# Fitting a minibinder to a charged helical surface

How does a small protein grip a surface where acidic and basic side chains crowd around a few nonpolar ones? Covering hydrocarbon is favorable, but covering a charge is costly unless something replaces its water. The target posing this problem is a ferritin-like diiron domain-containing protein from Opitutaceae, possibly one domain of it.

Target sequence: MKNDKIIKLLKTAYSAELESVQNYLANSVWLDGIRAREVSEALAADVTDELGHAQQIAQRLKQLDACPPGSMDLERSQKNLQPSKDPTDVRHVVEGSLAAERDAVYTYREIIEVCDGVDPVTQDLAVRILADEEKHRTLFEGFLKSLDRDKAA

Starting binder: DEELIRRAERVLGEPLSEAERAFILSVHGFFARVRGGEPISDEKAERDARINVIMLRHQRARAAQ

Predicted structure:
Amino acid sequence: MKNDKIIKLLKTAYSAELESVQNYLANSVWLDGIRAREVSEALAADVTDELGHAQQIAQRLKQLDACPPGSMDLERSQKNLQPSKDPTDVRHVVEGSLAAERDAVYTYREIIEVCDGVDPVTQDLAVRILADEEKHRTLFEGFLKSLDRDKAA
Amino acid sequence: DEELIRRAERVLGEPLSEAERAFILSVHGFFARVRGGEPISDEKAERDARINVIMLRHQRARAAQ
Repeated sequence: MKNDKIIKLLKTAYSAELESVQNYLANSVWLDGIRAREVSEALAADVTDELGHAQQIAQRLKQLDACPPGSMDLERSQKNLQPSKDPTDVRHVVEGSLAAERDAVYTYREIIEVCDGVDPVTQDLAVRILADEEKHRTLFEGFLKSLDRDKAA
Repeated sequence: DEELIRRAERVLGEPLSEAERAFILSVHGFFARVRGGEPISDEKAERDARINVIMLRHQRARAAQ
């Protein structure tokens, strides 16, 4: 199989990681209120992980003779994670983050499938990154459960 | 859910541990919630099983280190 599909998927993943860095950073600073502290801390920690993932993907793209996209060429898809006008709307951020994590999981699973039997180095990278994304997902699902319980109380 | 486990065991060629079963069910539950509970085709279910088995093989390889 040609590298073109793998490179395209890696560029999509790279764009998503950097978009998450930007949106998680913005929300981690913007959030207010009693519930916000734990979510802000989780987002801030995730910024570091997402940036590291972007670096690893960029390095892999170069190894495949592809240029990582510059800022003018980044794909954008995180409409639901833009900072809310209400900085106390923690649910908006938790739900938007879960949507971004879902999209990341779909992308990395496609990379794993496409690379199977063809590019074990890229496949291993995608498996390692996906494990980190599942940790993020689990944490944010827990936040959502807590928010749902408080609303019902 | 047992069908998901049977597909994965068939693709892997070996039984799954309880932790590995929990992994597969957790991933399925997440995507089912995102889809709103819609059933998936046999083709998509088989694709998901292949991907899950690849991930499980990586996990087992790391545990053997």

All structures here are computed, and every verdict on binding is a prediction rather than a measurement. The binder has 65 residues and engages through its second and third helices; any higher residue number belongs to the target. Each variant is made from the running best and compared with it.

## The surface around target Arg109

What happens to the starting binder with Phe31 to Ile, Arg47 to Glu and Arg50 to Ile? Binding is predicted to be greatly impaired, and no reliable complex emerges. Phe31 rested on the target's Val105, Tyr106 and Arg109, while both arginines paired with Glu113. Removing those pairs and placing an acid near Glu113 is a plausible cause, though no substitution is isolated.

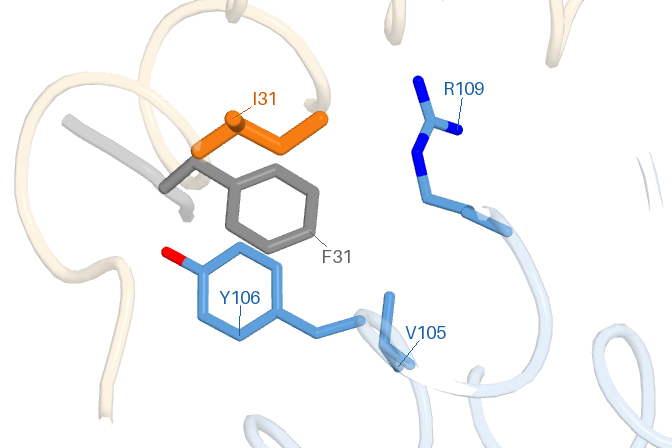
Phe31 to Ile, overlaid on the earlier pose by Val105, Tyr106 and Arg109, with the old side chain gray, the new orange and target residues blue. Only one of the repeated predictions is pictured each time, with dashes for its possible hydrogen bonds; the text counts only contacts that most of the models share.

How does Phe31 to Leu fare alongside Val34 to Asp? The pair is predicted to improve binding and becomes the running best. Leu31 keeps Tyr106 and Arg109 but leaves Val105. Asp34 lies against Arg102, as valine did, and also hydrogen-bonds to Tyr106. An acid may suit these basic surroundings, but either substitution could be responsible.

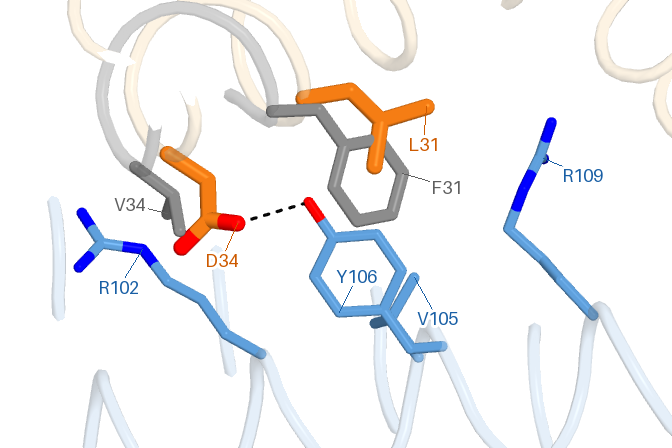
Phe31 to Leu and Val34 to Asp, with Arg102, Val105, Tyr106 and Arg109.

What about Ile51 to Leu? This is predicted to be damaging. Leucine adds Ile112 to isoleucine's contacts with Arg109 and Glu113, while the binder's Asn52 loses its hydrogen bond to Arg109. The different branching may disturb the local fit.

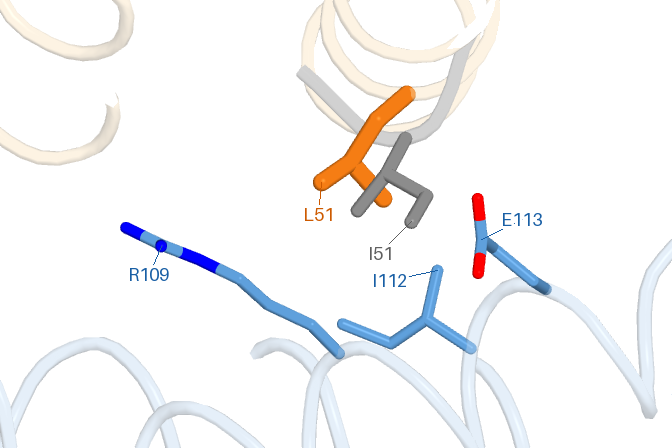
Ile51 to Leu, with Arg109, Ile112 and Glu113.

Suppose the substitutions are Leu31 to Phe, Arg33 to Tyr and Ile51 to Arg? The prediction is severe damage, with no dependable pose. Tyrosine cannot keep Arg33's salt bridge to Glu141, and Arg51 would bring positive charge to where isoleucine touched Arg109. Either could contribute.

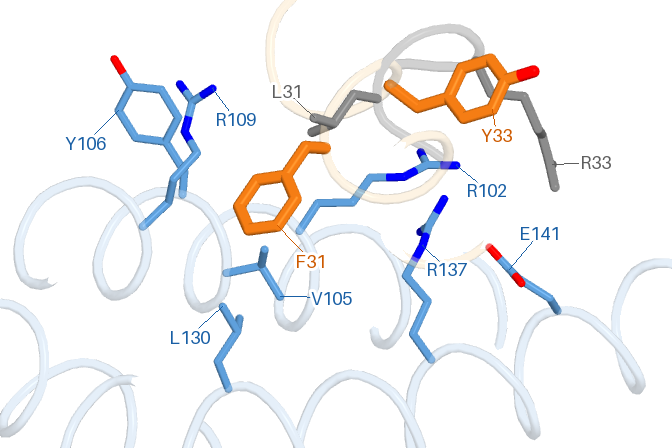
Leu31 to Phe and Arg33 to Tyr, amid target residues including Tyr106, Arg109 and Glu141.

## Along the binder's third helix

What follows from Leu31 to Tyr, Arg47 to Met and His58 to Arg? Together they are predicted to impair binding sharply, leaving the pose uncertain. Methionine gives up Arg47's salt bridge to Glu113, and arginine may fit poorly where His58 touched Val127 and hydrogen-bonded to Gln123 and Asp124.

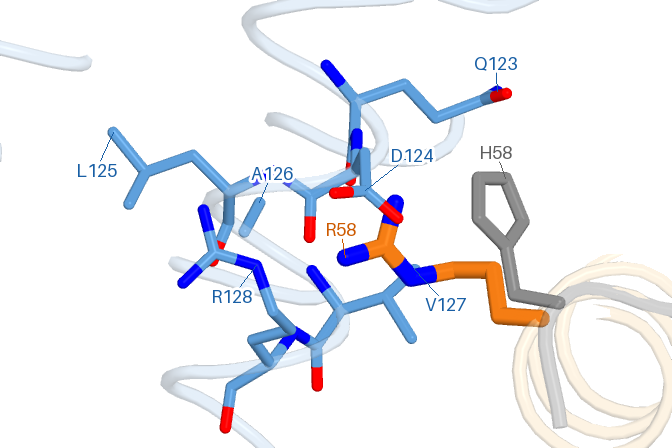
His58 to Arg, overlaid on the earlier pose near Gln123, Asp124 and Val127.

How does the binder respond to Ile51 to Tyr, Asn52 to Val and His58 to Ile? Predicted binding is impaired. Tyr51 adds contact with Ile112, but Val52 cannot hydrogen-bond to Arg109 as asparagine did, and Ile58 loses histidine's bonds, only grazing Gln123 and Val127. The binder shifts, so Asp34 pairs with Arg109 and Arg137 while Phe30 leaves Arg102 and Val105. The new salt bridges apparently do not repay these losses.

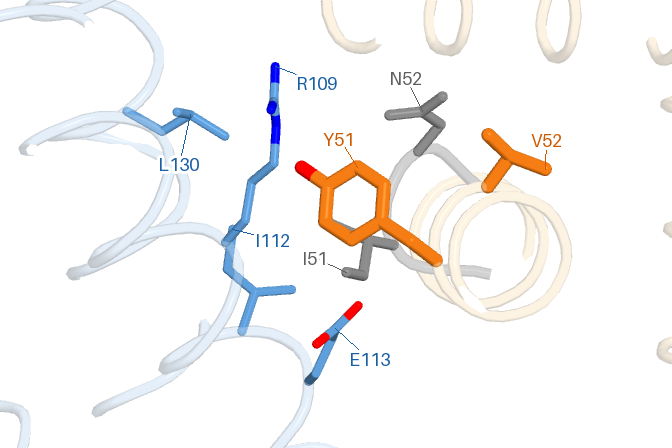
Ile51 to Tyr and Asn52 to Val, with Arg109, Ile112, Glu113 and Leu130.

## Along the binder's second helix

What comes of Ala19 to Ser, Ser26 to Arg and Asp34 to Val? This variant is predicted to improve binding greatly, and all three substitutions carry forward. Position 26 trades a hydrogen bond to Arg137 for a salt bridge to Glu134, which Phe30 now also touches. The restored Val34 loses the bond to Tyr106 but lies against Arg102, Tyr106 and Arg137. Position 19 has no lasting target contact either way. The new charge pair is an appealing explanation, though it is not tested alone.

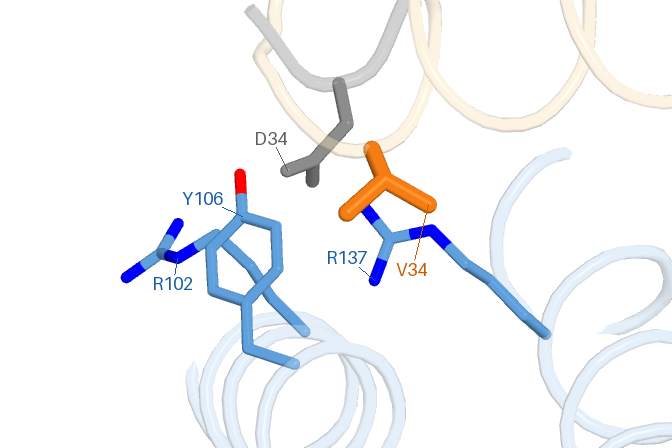
Asp34 to Val, with the old binder overlaid on the new pose by Arg102, Tyr106 and Arg137.

What is the effect of Leu31 to Trp, Val34 to Gln and Arg50 to Tyr? It is predicted to be highly damaging, and the model finds no convincing arrangement. The variant enlarges the side chain on Arg109, puts a longer, polar one in valine's niche and removes Arg50's pairing with Glu113.

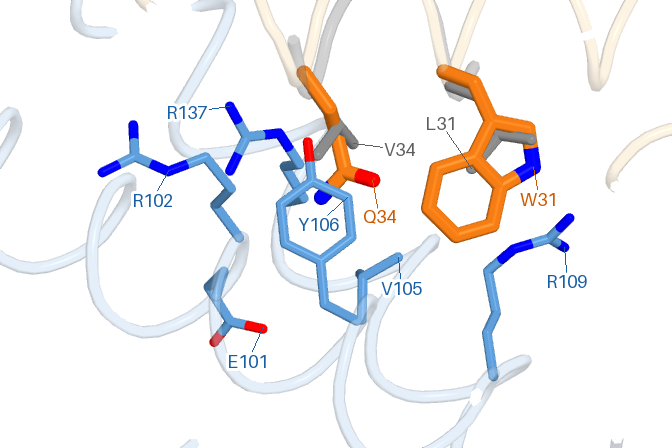
Val34 to Gln and Leu31 to Trp, overlaid on the earlier pose near Arg102, Val105, Tyr106 and Arg109.

And Leu31 to Trp alone? It is predicted to be advantageous and joins the running best. Leucine touched only Arg109, whereas the broad indole also reaches Val105 and Leu130, probably covering more nonpolar surface. Arg33 gains a hydrogen bond to Thr138, although the Arg50 salt bridge and Asn52 hydrogen bond disappear. The previous variant's trouble therefore seems to involve Gln34 or Tyr50, perhaps in combination with tryptophan.

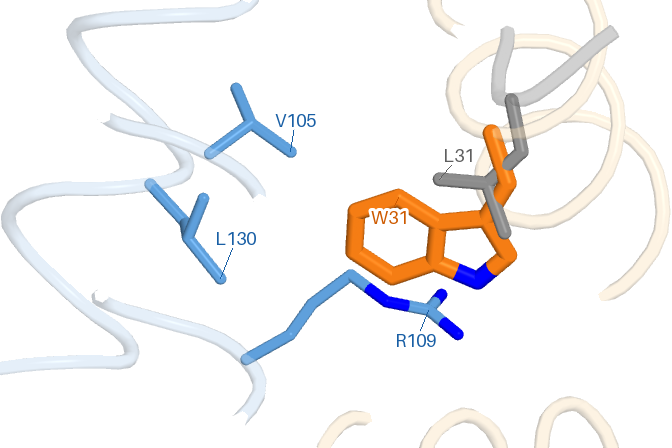
Leu31 to Trp, with Val105, Arg109 and Leu130.

Where do Arg26 to Thr and Val34 to Leu lead? A large impairment is predicted, without a trustworthy pose. Threonine cannot form the salt bridge to Glu134, and leucine may crowd valine's place among Arg102, Val105, Tyr106 and Arg137.

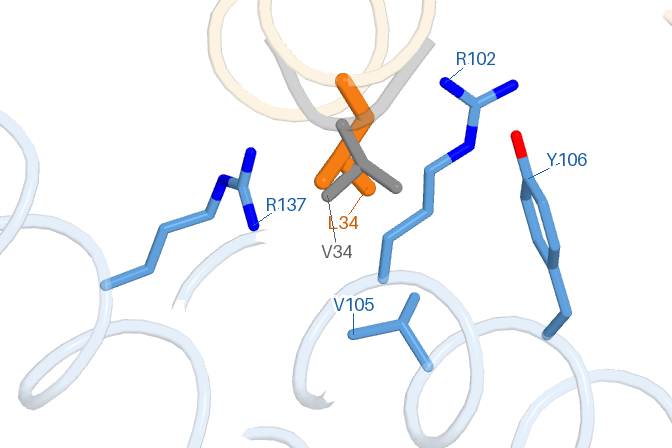
Val34 to Leu, overlaid on the earlier pose by Arg102, Val105, Tyr106 and Arg137.

## The flanks of the interface

What does Ile54 to Val do? The substitution is predicted to be tolerated, with little change, and is not kept. The shorter side chain retains Ile112 and Gln123 but loses the loop residue Asp116, suggesting that this contact adds little.

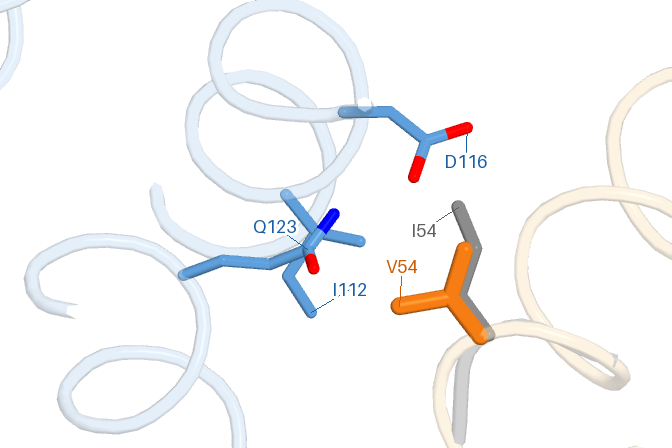
Ile54 to Val, with Ile112, Asp116 and Gln123.

How does Arg33 to Tyr fare by itself? It is predicted to impair binding. The ring lies against Arg137 and Glu141 and hydrogen-bonds to Arg102, but arginine's salt bridge to Glu141 and bond to Thr138 are gone. Val34 also leaves Arg137. Charge pairing appears to be worth more here than aromatic contact.

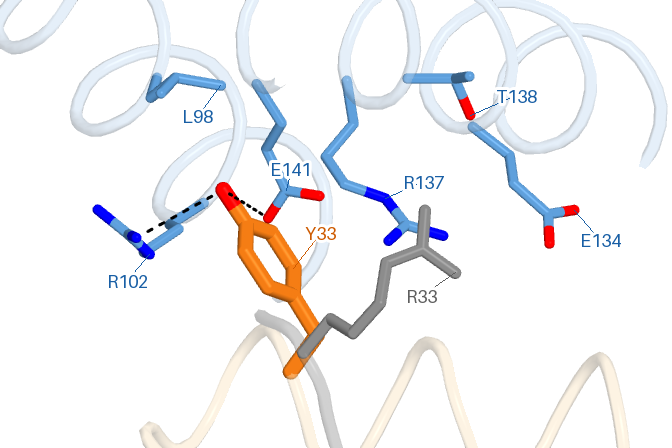
Arg33 to Tyr, amid target residues including Arg102, Arg137, Thr138 and Glu141.

What about Arg26 to Lys? Predicted binding is essentially unchanged, and arginine stays. Lysine only brushes Glu134, but the binder's Arg33 picks up a salt bridge to it, which may compensate.

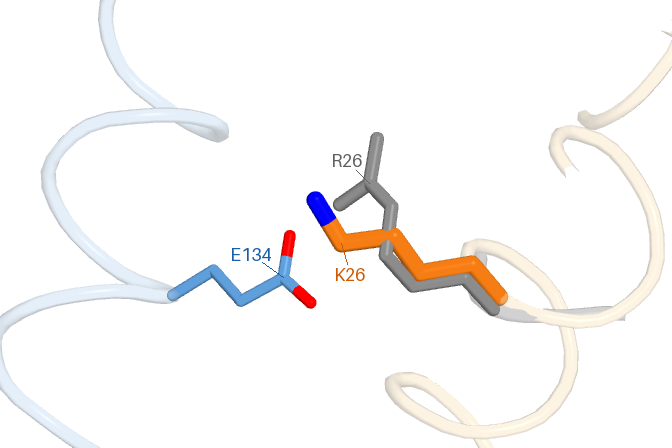
Arg26 to Lys, with Glu134.

## Charges and rings near target Arg109 and Glu113

What results from Arg35 to Asp with Arg47 to Tyr? The pair is predicted to be very damaging. Asp35 turns a close approach of like charges into a salt bridge with Arg109 and hydrogen-bonds to Tyr106. Tyr47, however, touches Arg109 and Glu113 without arginine's charge pairing, and Ile51 loses Arg109. The loss at position 47 may outweigh the attractive new contacts, even though Arg50 now pairs with Glu113.

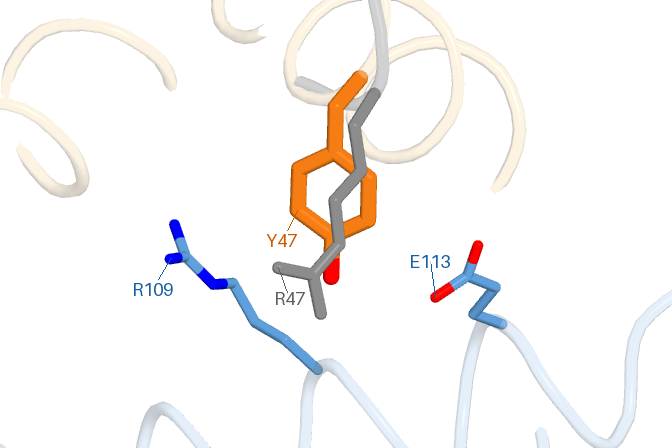
Arg47 to Tyr, with Arg109 and Glu113.

How do Arg33 to Tyr, Asp48 to Leu and Arg62 to Tyr perform? They are predicted to impair binding heavily, and no pose is secure. Beyond the cost already seen for Tyr33, leucine removes Asp48's salt bridge to Arg109, possibly leaving that charge covered but unpaired. Arg62 only skimmed Asp124, Val127 and Arg128.

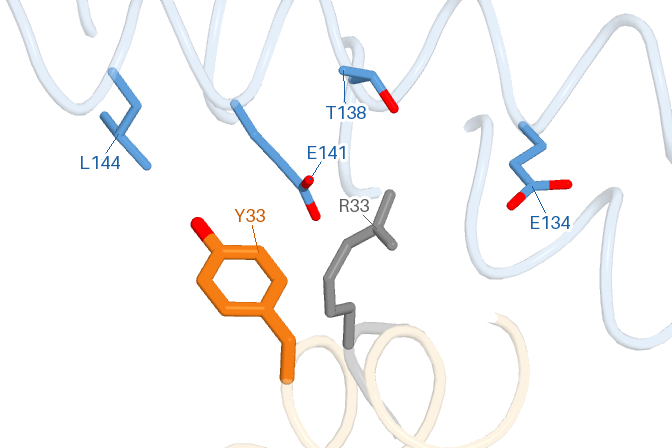
Arg33 to Tyr, overlaid on the earlier pose by Glu134, Thr138, Glu141 and Leu144.

Suppose Val34 to Phe accompanies Arg35 to Glu? Severe damage is predicted, with the complex left unresolved. Glutamate should in principle suit nearby Arg109, so suspicion falls on a ring too bulky for valine's niche, but the effects cannot be separated.

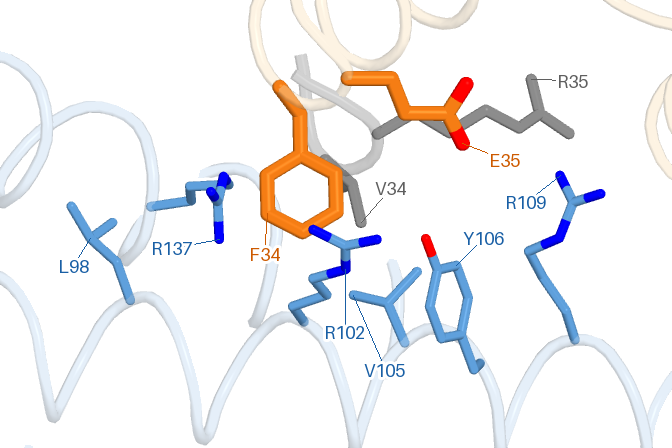
Val34 to Phe and Arg35 to Glu, overlaid on the earlier pose near Arg102, Val105, Tyr106 and Arg109.

What happens with Arg47 to Met alone? Binding is predicted to be strongly impaired. Methionine scarcely reaches Arg109 or Glu113, and Arg33 loses its bond to Thr138. Arg50 pairs with Glu113 instead, apparently an inadequate replacement. Arg47's packing and salt bridge thus seem to outweigh its repulsion from Arg109, consistent with the other variants that replace it.

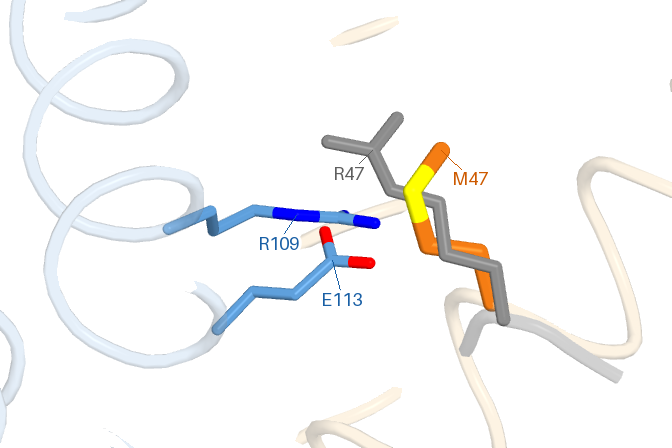
Arg47 to Met, with Arg109 and Glu113.

What follows from Trp31 to Tyr and Arg35 to Lys? The combination is predicted to be highly damaging and yields no credible pose. Tyrosine offers a smaller ring and a hydroxyl where tryptophan spanned Val105, Arg109 and Leu130, while lysine preserves the charge near Arg109. The ring is the likelier cause, though neither is isolated.

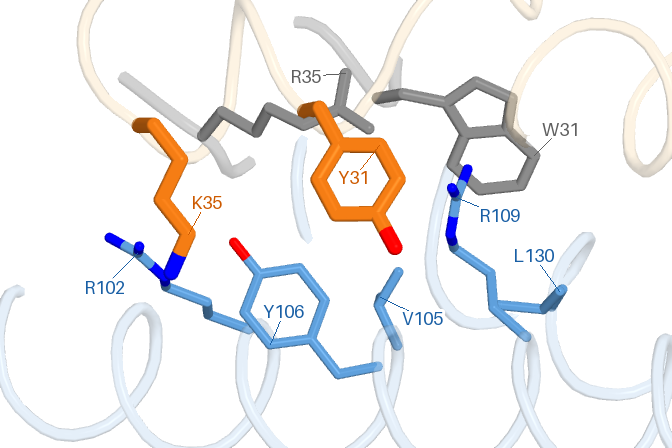
Trp31 to Tyr and Arg35 to Lys, overlaid on the earlier pose near Val105, Arg109 and Leu130.

## What the target wants

The overall best design carries Ala19 to Ser, Ser26 to Arg and Phe31 to Trp, with Val34 restored. Its interface is modelled with confidence, and it is predicted to bind far better than the starting binder.

Final binder: DEELIRRAERVLGEPLSESERAFILRVHGFWARVRGGEPISDEKAERDARINVIMLRHQRARAAQ

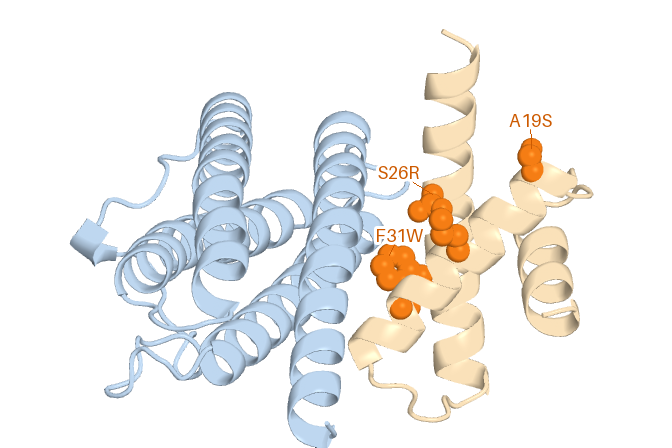
The whole final complex, with the target pale blue, the binder pale orange and side chains that differ from the start as orange spheres.

The predictions favor a nonpolar center on the binder: Trp31 across Val105, Arg109 and Leu130, Phe30 between Val105 and Arg137, and compact Val34 beside Tyr106. On the third helix they prefer isoleucine to leucine at 51 and accept isoleucine or valine at 54.

Around that center they favor complementary charges, with the clearest evidence for Arg47 against Glu113 and Arg33 against Glu141. Arginine or lysine serves at 26, near Glu134. Asp48 pairing with Arg109 and His58 bonding to Gln123 and Asp124 also look worth keeping, although they are changed only in combinations.

The predictions argue against trading these polar partners for hydrophobic or aromatic side chains and, less certainly, against enlarging position 34. Attempts to relieve the like charges at Arg35 and Arg109 bring no predicted gain in the combinations tried, so an added contact is best judged against whatever is lost with it.